Interviewer: What is the target?

Designer: A chemotaxis protein from Ramlibacter sp. Leaf400, or possibly one domain of it. The site is a helical surface where leucines and other nonpolar side chains lie among polar and charged ones.

Interviewer: Here is the target sequence: MPLTCPECGGTLSELPVARPPRYRCHTGHAFTATDLVSAQARRNDAALQSSLRVLQVREQLLRRVAAVSRNIGEEAQAQAGLRQAAKVREQARRLAGLLEQETGGA

And the starting binder, a 64-residue minibinder: SLYALVIKAIAEFLKNAKKTGKSSKLIKKFKDFGKELMESLDDDSEEAKQAVKEFNKVIDEVLS

Structure prediction before any mutation:
Amino acid sequence: MPLTCPECGGTLSELPVARPPRYRCHTGHAFTATDLVSAQARRNDAALQSSLRVLQVREQLLRRVAAVSRNIGEEAQAQAGLRQAAKVREQARRLAGLLEQETGGA
Amino acid sequence: SLYALVIKAIAEFLKNAKKTGKSSKLIKKFKDFGKELMESLDDDSEEAKQAVKEFNKVIDEVLS
Repeated sequence: MPLTCPECGGTLSELPVARPPRYRCHTGHAFTATDLVSAQARRNDAALQSSLRVLQVREQLLRRVAAVSRNIGEEAQAQAGLRQAAKVREQARRLAGLLEQETGGA
Repeated sequence: SLYALVIKAIAEFLKNAKKTGKSSKLIKKFKDFGKELMESLDDDSEEAKQAVKEFNKVIDEVLS
């Protein structure tokens, strides 16, 4: 796994003879290995939050498509779309709840 | 597929879960949710296949 600076995204170089290992990017940001583990956890949390937004957008799109289907008389297709939207909404709700448990909330 | 992205994010969470101090209950909830999403996956792209393989590997190696 390539090591990248959590501040700027640039490649990290390992500093010589440091114990514990230390890393520095081209722009001067310096990190310990512990810092990088923490930054990886924050990046993963950001990816999970983005995933939540993706599911929410998918639900909204499915509802809009279902409304179009209804307007053109395709009622069975509209109802199938609404059922799928409800499933995605529940998946988003579950992910949101898991993220709340993971972060501990305020 | 959108589900592949979510599955990959969950797998990375699970990969690091014990060293970040997450409870066994939370780990199980994320695992169960990821498995459910894999059952909903309707896409055979290489991205989706890789996400499924990585998730299963994490389950076997990290959570066994």

How do they meet?

Designer: The binder's first helix runs along target Asn44 to Arg58, and its second along target Lys87 to Glu102. All structures and binding effects here are computed from models, not measured. Each mutant is compared with the parent, the best design so far, and replaces it only if predicted to bind better.

Interviewer: Is the interaction with the target likely to be reinforced by Phe30Asn?

Designer: No, likely undermined, and severely. The binder's Phe30, in the second helix, rests against target Leu48 and Leu98. With asparagine, the model cannot place the binder reliably. A small polar amide is presumably a poor substitute for a ring covering leucines.

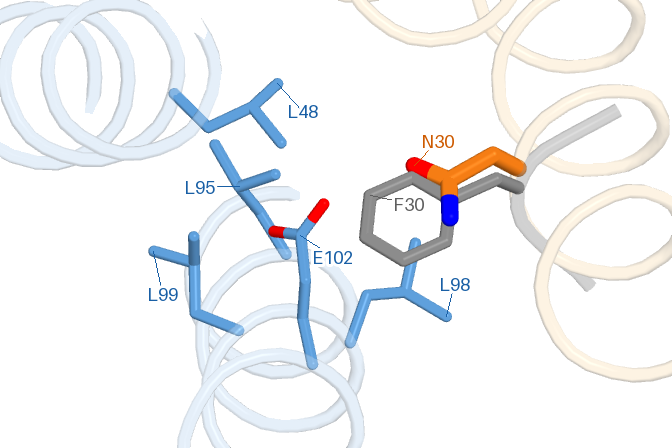
Phe30Asn near target Leu48, Leu98 and Glu102, with the old side chain gray, the new one orange and the target's residues blue. Here and below, any dashes link polar atoms that lie close in one sampled model; the description keeps to bonds found in a majority of the models.

Interviewer: Should I expect Ala9Asn to boost binding?

Designer: Yes, a boost is likely. In the first helix, the alanine touches target Ala47 and Leu48 and has a backbone hydrogen bond with target Asn44. Asparagine keeps these and adds a hydrogen bond to target Ser51, whose hydroxyl seems well placed for a short amide. The binder's Phe30 also gains contact with target Glu102. This mutant becomes the parent.

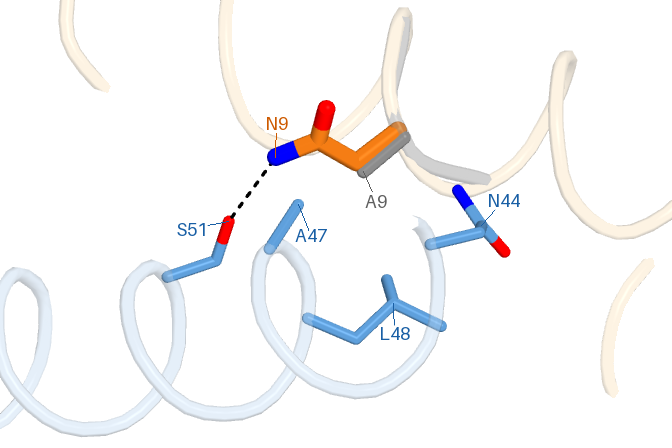
Ala9Asn with target Asn44, Ala47, Leu48 and Ser51.

Interviewer: Suppose Leu2Asn, Asn16His and Lys29Thr were introduced into the binder. What would happen to its binding?

Designer: Probably little change at all. Position 2 keeps target Val54 but loses Leu55 and Arg58, and position 29 keeps target Leu98 but loses its hydrogen bond to Gln101. Histidine settles against target Gln40, which the asparagine only grazed. Elsewhere, the binder's Tyr3 gains contacts while several with target Asn44 disappear. Gains and losses may cancel, and the parent stays.

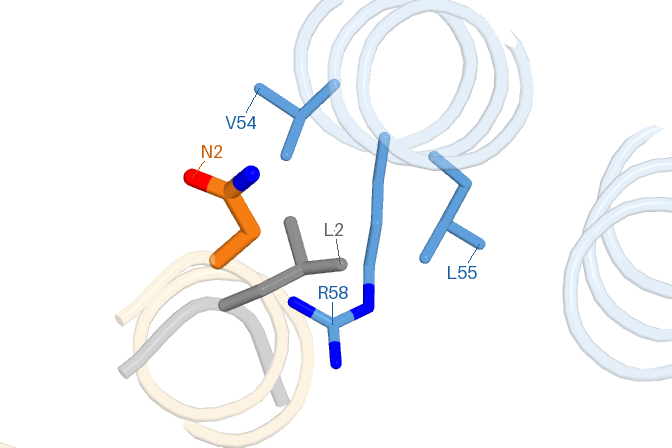
Leu2Asn with target Val54, Leu55 and Arg58.

Interviewer: Are Asn9Arg and Phe33Trp together likely to reinforce the interaction?

Designer: No, they likely undermine it badly. Arginine gives up the asparagine's contacts with target Asn44, Ala47, Leu48 and Ser51 for a hydrogen bond to Ser50. Tryptophan, in the second helix, keeps the phenylalanine's partners, reaches target Leu55 and hydrogen-bonds to target Gln91, but the binder's Tyr3 loses its hold on that glutamine. Either larger side chain could be crowding the interface.

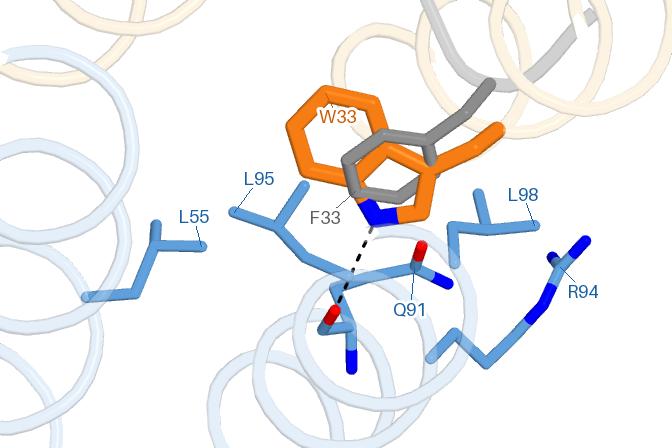
Phe33Trp with target Leu55, Gln91, Arg94, Leu95 and Leu98.

Interviewer: Should I expect a boost from Leu26Glu?

Designer: No, expect no change. The leucine, early in the second helix, lies against target Gln101 and Glu102, whereas glutamate only brushes Glu102. The first helix also trades contacts with target Asn44 for others with Gln40 and Ala47. Since even an acid beside an acid is tolerated, the leucine's packing probably contributes little.

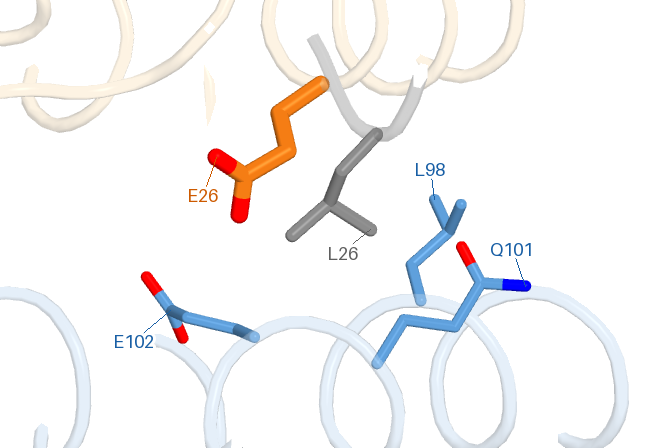
Leu26Glu with target Leu98, Gln101 and Glu102.

Interviewer: Suppose the binder carried Phe33Asn and Ser40Glu. What would happen?

Designer: Binding would probably weaken a great deal. The phenylalanine spans target Gln91, Arg94, Leu95 and Leu98, while asparagine reaches only Leu98. Glutamate, replacing a serine that hardly meets the target, gains a salt bridge to target Arg94 and a backbone hydrogen bond with Gln91. Contacts with target Asn44 go too. My inference is that the new polar links cannot make up for the missing ring.

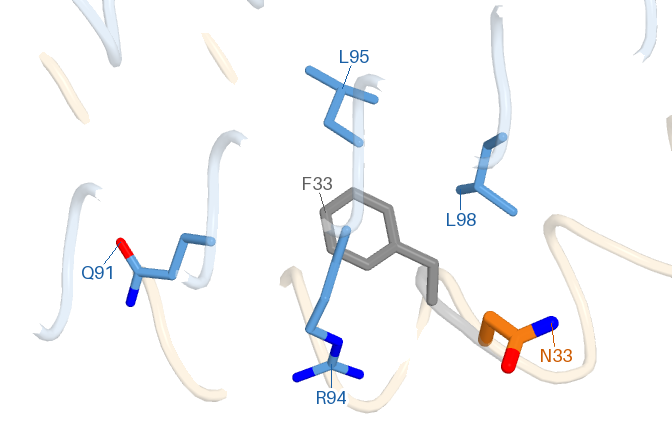
Phe33Asn with target Gln91, Arg94, Leu95 and Leu98.

Interviewer: Is the interaction likely to be reinforced by Asn9Lys with Lys22His?

Designer: No, likely undermined by a wide margin. Lysine at position 9 merely touches target Ser51, losing the asparagine's hydrogen bonds and packing. In the binder's loop, histidine turns a salt bridge with target Glu102 into a hydrogen bond. Either could hurt, though this result and the arginine mutant both suggest that position 9 is ill suited to long, positive side chains.

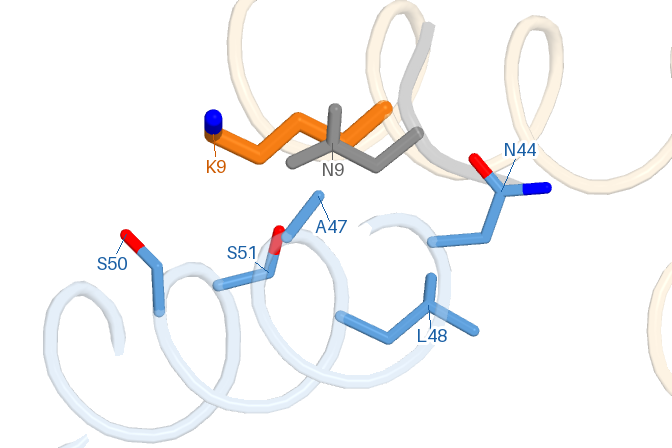
Asn9Lys with target Asn44, Ala47, Leu48, Ser50 and Ser51.

Interviewer: Should I expect Val6Ile and Leu37Met to boost binding?

Designer: Yes, a boost is likely. In the parent's first helix, valine touches target Leu55. Isoleucine, one carbon larger, reaches target Ser51 as well. Methionine in the second helix leans on target Gln91, as the leucine did. A snugger fit at position 6 is plausible, but the swaps come together, and both pass into the new parent.

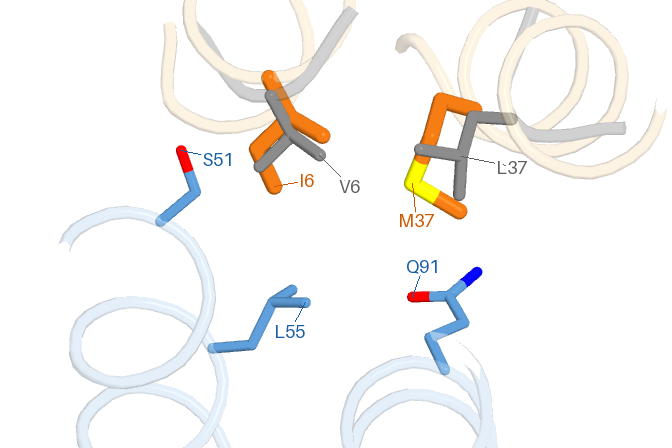
Val6Ile and Leu37Met with target Ser51, Leu55 and Gln91.

Interviewer: What would happen with Lys22Arg, Phe33His and Glu36Lys?

Designer: Binding would probably weaken sharply, and no dependable bound arrangement emerges. In the parent, the binder's Lys22 pairs with target Glu102, its Glu36 pairs with target Arg94, and its Phe33 covers target Leu95 and Leu98. Arginine preserves the first charge, but lysine would put a positive charge by Arg94, and histidine is a smaller, more polar cover. Those two are my suspects.

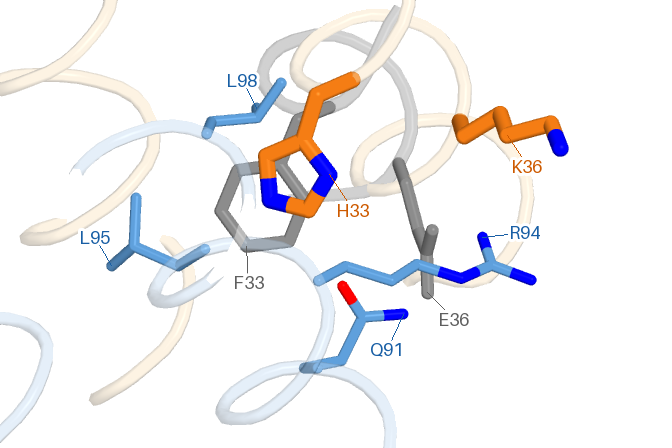
Phe33His and Glu36Lys with target Gln91, Arg94, Leu95 and Leu98.

Interviewer: Are Leu2Tyr and Met37Leu likely to reinforce the interaction?

Designer: No, it is likely left as is. Tyrosine keeps target Val54 and Arg58 but loses Leu55. The restored leucine touches target Gln91 just as methionine does, and the binder's Ser40 gains a hydrogen bond to target Lys87. This hints that isoleucine mattered more in the earlier gain, though the tyrosine clouds the comparison.

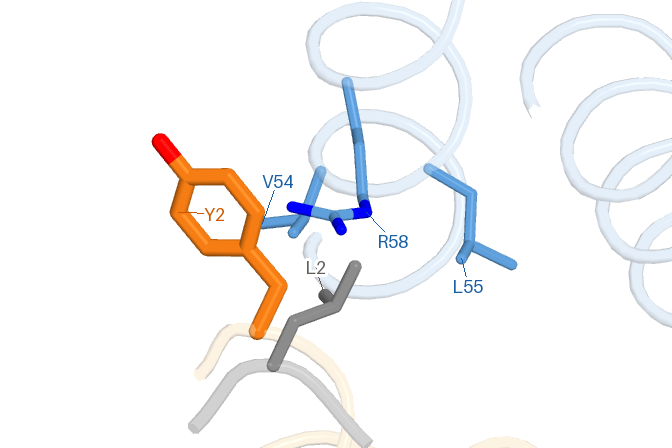
Leu2Tyr with target Val54, Leu55 and Arg58.

Interviewer: Should I expect Thr20Met to boost binding?

Designer: No, expect no change. The threonine, at the end of the first helix, has no consistent partner on the target. Methionine is long enough to reach target Ala41, but such a small patch at the rim apparently adds too little to matter.

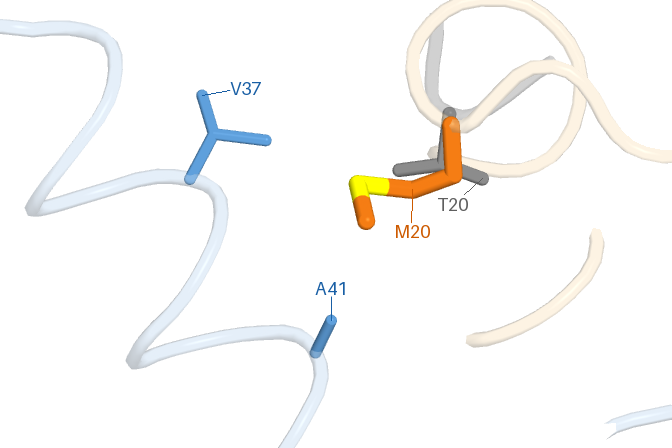
Thr20Met with target Val37 and Ala41.

Interviewer: Suppose Glu12Asn were introduced. What would happen to binding?

Designer: Probably very little. The glutamate, in the first helix, hydrogen-bonds to target Gln40 and lies against Asn44. Asparagine has just a backbone hydrogen bond with Asn44. The binder's Asn9 loses target Asn44 and Leu48, while its Phe30 picks up Leu48. This polar edge seems able to rearrange at little cost.

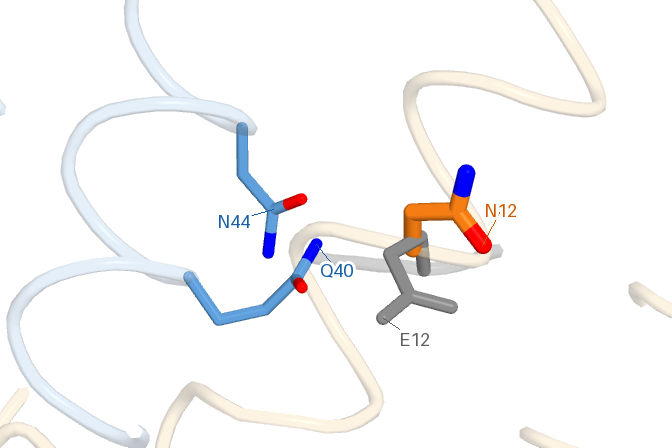
Glu12Asn with target Gln40 and Asn44.

Interviewer: Is the interaction likely to be reinforced by Phe13Gln and Phe33Gln?

Designer: No, likely undermined, drastically so. The binder's Phe13 sits on target Leu48 and Glu102, and its Phe33 on the patch around target Leu95 and Leu98. With both rings replaced by amides, the model finds no convincing way to seat the binder. Lost hydrophobic burial is the likely reason, though I cannot divide it between them.

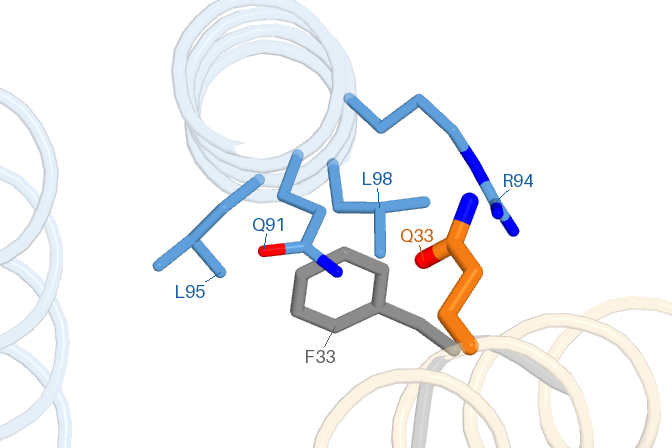
Phe33Gln, with the mutant laid onto the parent's pose, beside target Gln91, Arg94, Leu95 and Leu98.

Interviewer: Should I expect a boost from Ile6Phe, Leu26Ala and Lys29Glu?

Designer: No, expect a steep decline. Phenylalanine adds target Val54 to the isoleucine's Ser51 and Leu55, but the binder's Leu2 loses target Leu55 and its Tyr3 stops packing against target Gln91. Alanine lets go of target Glu102, and glutamate keeps the lysine's contacts with target Leu98 and Gln101. The ring may displace its neighbors, or the new acid may be repelled by Glu102. The contacts don't settle it.

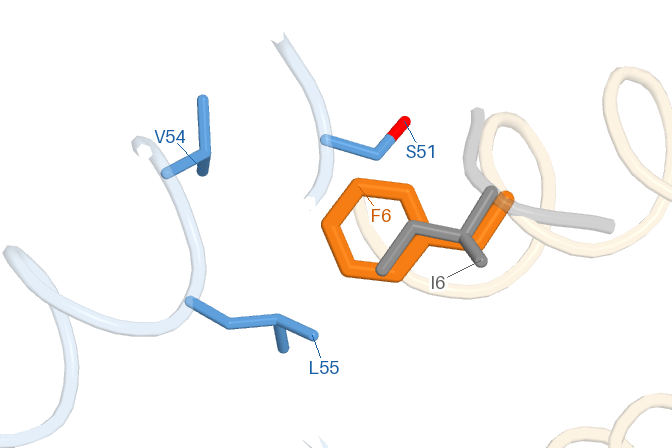
Ile6Phe with target Ser51, Val54 and Leu55.

Interviewer: Suppose Leu2Met, Asn16Thr and Phe33Tyr were introduced. How would binding respond?

Designer: It would likely improve. Methionine keeps the leucine's contacts with target Val54, Leu55 and Arg58. Threonine hydrogen-bonds to target Asn44, where asparagine only skimmed Gln40. Tyrosine retains the phenylalanine's packing and adds a hydrogen bond to the backbone of target Gln91. Nearby, the binder's Asn9 and Glu12 shed some contacts. Adding polar links while preserving the packing may explain the gain, though no swap is isolated. All three enter the new parent.

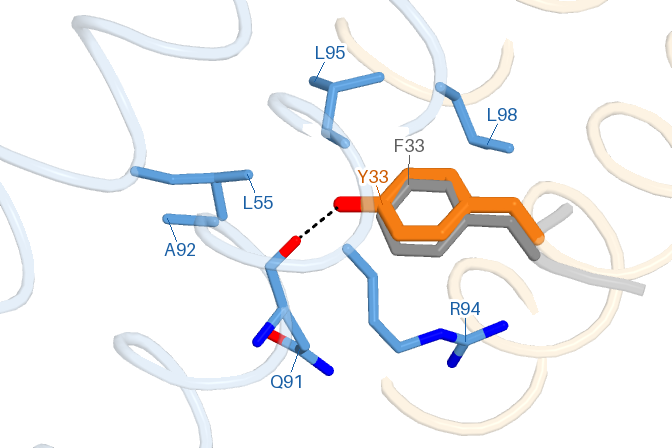
Phe33Tyr with target Leu55, Gln91, Ala92, Arg94, Leu95 and Leu98.

Interviewer: Are Met2Asp, Ile6His and Asn9His likely to reinforce the interaction?

Designer: No, they likely undermine it. Aspartate exchanges the methionine's packing for a salt bridge with target Arg58. Histidine at position 6 keeps the isoleucine's partners and hydrogen-bonds to target Ser51. At position 9, histidine retains the bond to Ser51 but loses one to the backbone of target Ala47. That missing bond could contribute, as could the more polar surroundings of target Val54 and Leu55.

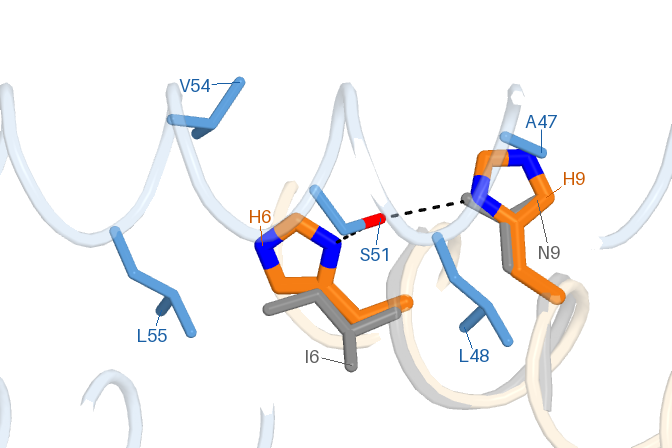
Asn9His and Ile6His with target Ala47, Leu48, Ser51, Val54 and Leu55.

Interviewer: Should I expect Thr16Met to boost binding?

Designer: No, expect no change. The threonine's hydrogen bond to target Asn44 gives way to methionine packing against target Val37 and Gln40. The trade looks even, so that bond appears replaceable, and the parent keeps threonine.

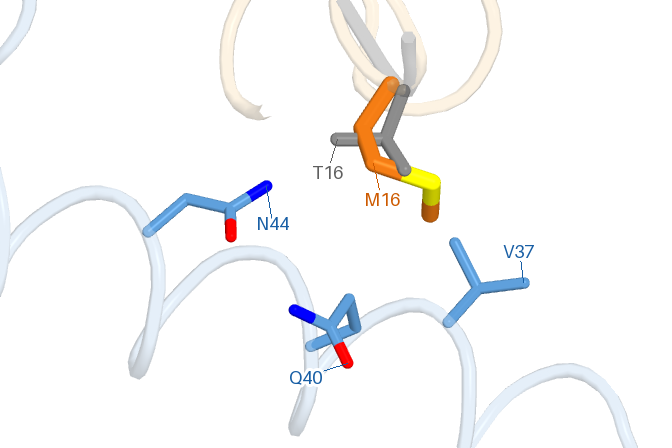
Thr16Met with target Val37, Gln40 and Asn44.

Interviewer: Suppose Glu36Asp were introduced. What would happen to binding?

Designer: Probably little change at all. Aspartate is one carbon shorter but still forms the salt bridge from the second helix to target Arg94, whose flexible side chain can presumably meet either acid.

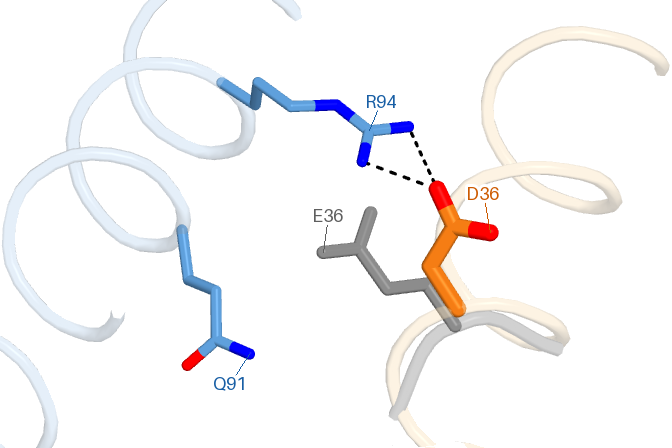
Glu36Asp with target Gln91 and Arg94.

Interviewer: Which design comes out best overall?

Designer: The one carrying Leu2Met, Val6Ile, Ala9Asn, Asn16Thr, Phe33Tyr and Leu37Met. It is predicted to bind far better than the start, with a confidently modelled interface.

Its sequence is: SMYALIIKNIAEFLKTAKKTGKSSKLIKKFKDYGKEMMESLDDDSEEAKQAVKEFNKVIDEVLS

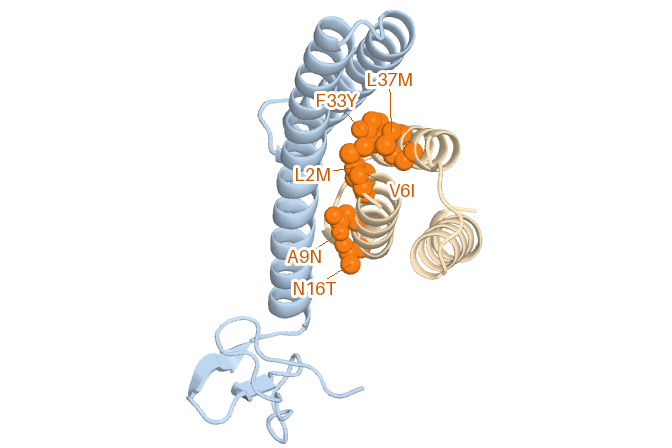
The whole final complex, with the target pale blue, the binder pale orange and side chains that differ from the start as orange spheres.

Interviewer: So what does this target want from a binder?

Designer: The predictions favor an aromatic core over target Leu48, Leu95 and Leu98: phenylalanine at binder positions 13 and 30, and tyrosine or phenylalanine at 33. The evidence is cleanest for position 30, the only one of these changed alone. They also favor asparagine at binder position 9 for hydrogen bonding to target Ser51, and a moderate-sized aliphatic side chain such as isoleucine at 6 against target Leu55.

Around that core, the best design keeps an acid at 36 facing target Arg94 and a lysine at 22 facing target Glu102. Binder positions 2, 12, 16, 20, 26 and 37 appear more forgiving, and extra contacts at the rim bring little predicted benefit.

Above all, the predictions argue against trading the core rings for small polar side chains. With less certainty, since these swaps came with others, they disfavor long positive residues at binder position 9, rings at 6, tryptophan at 33 and a reversed charge at 36.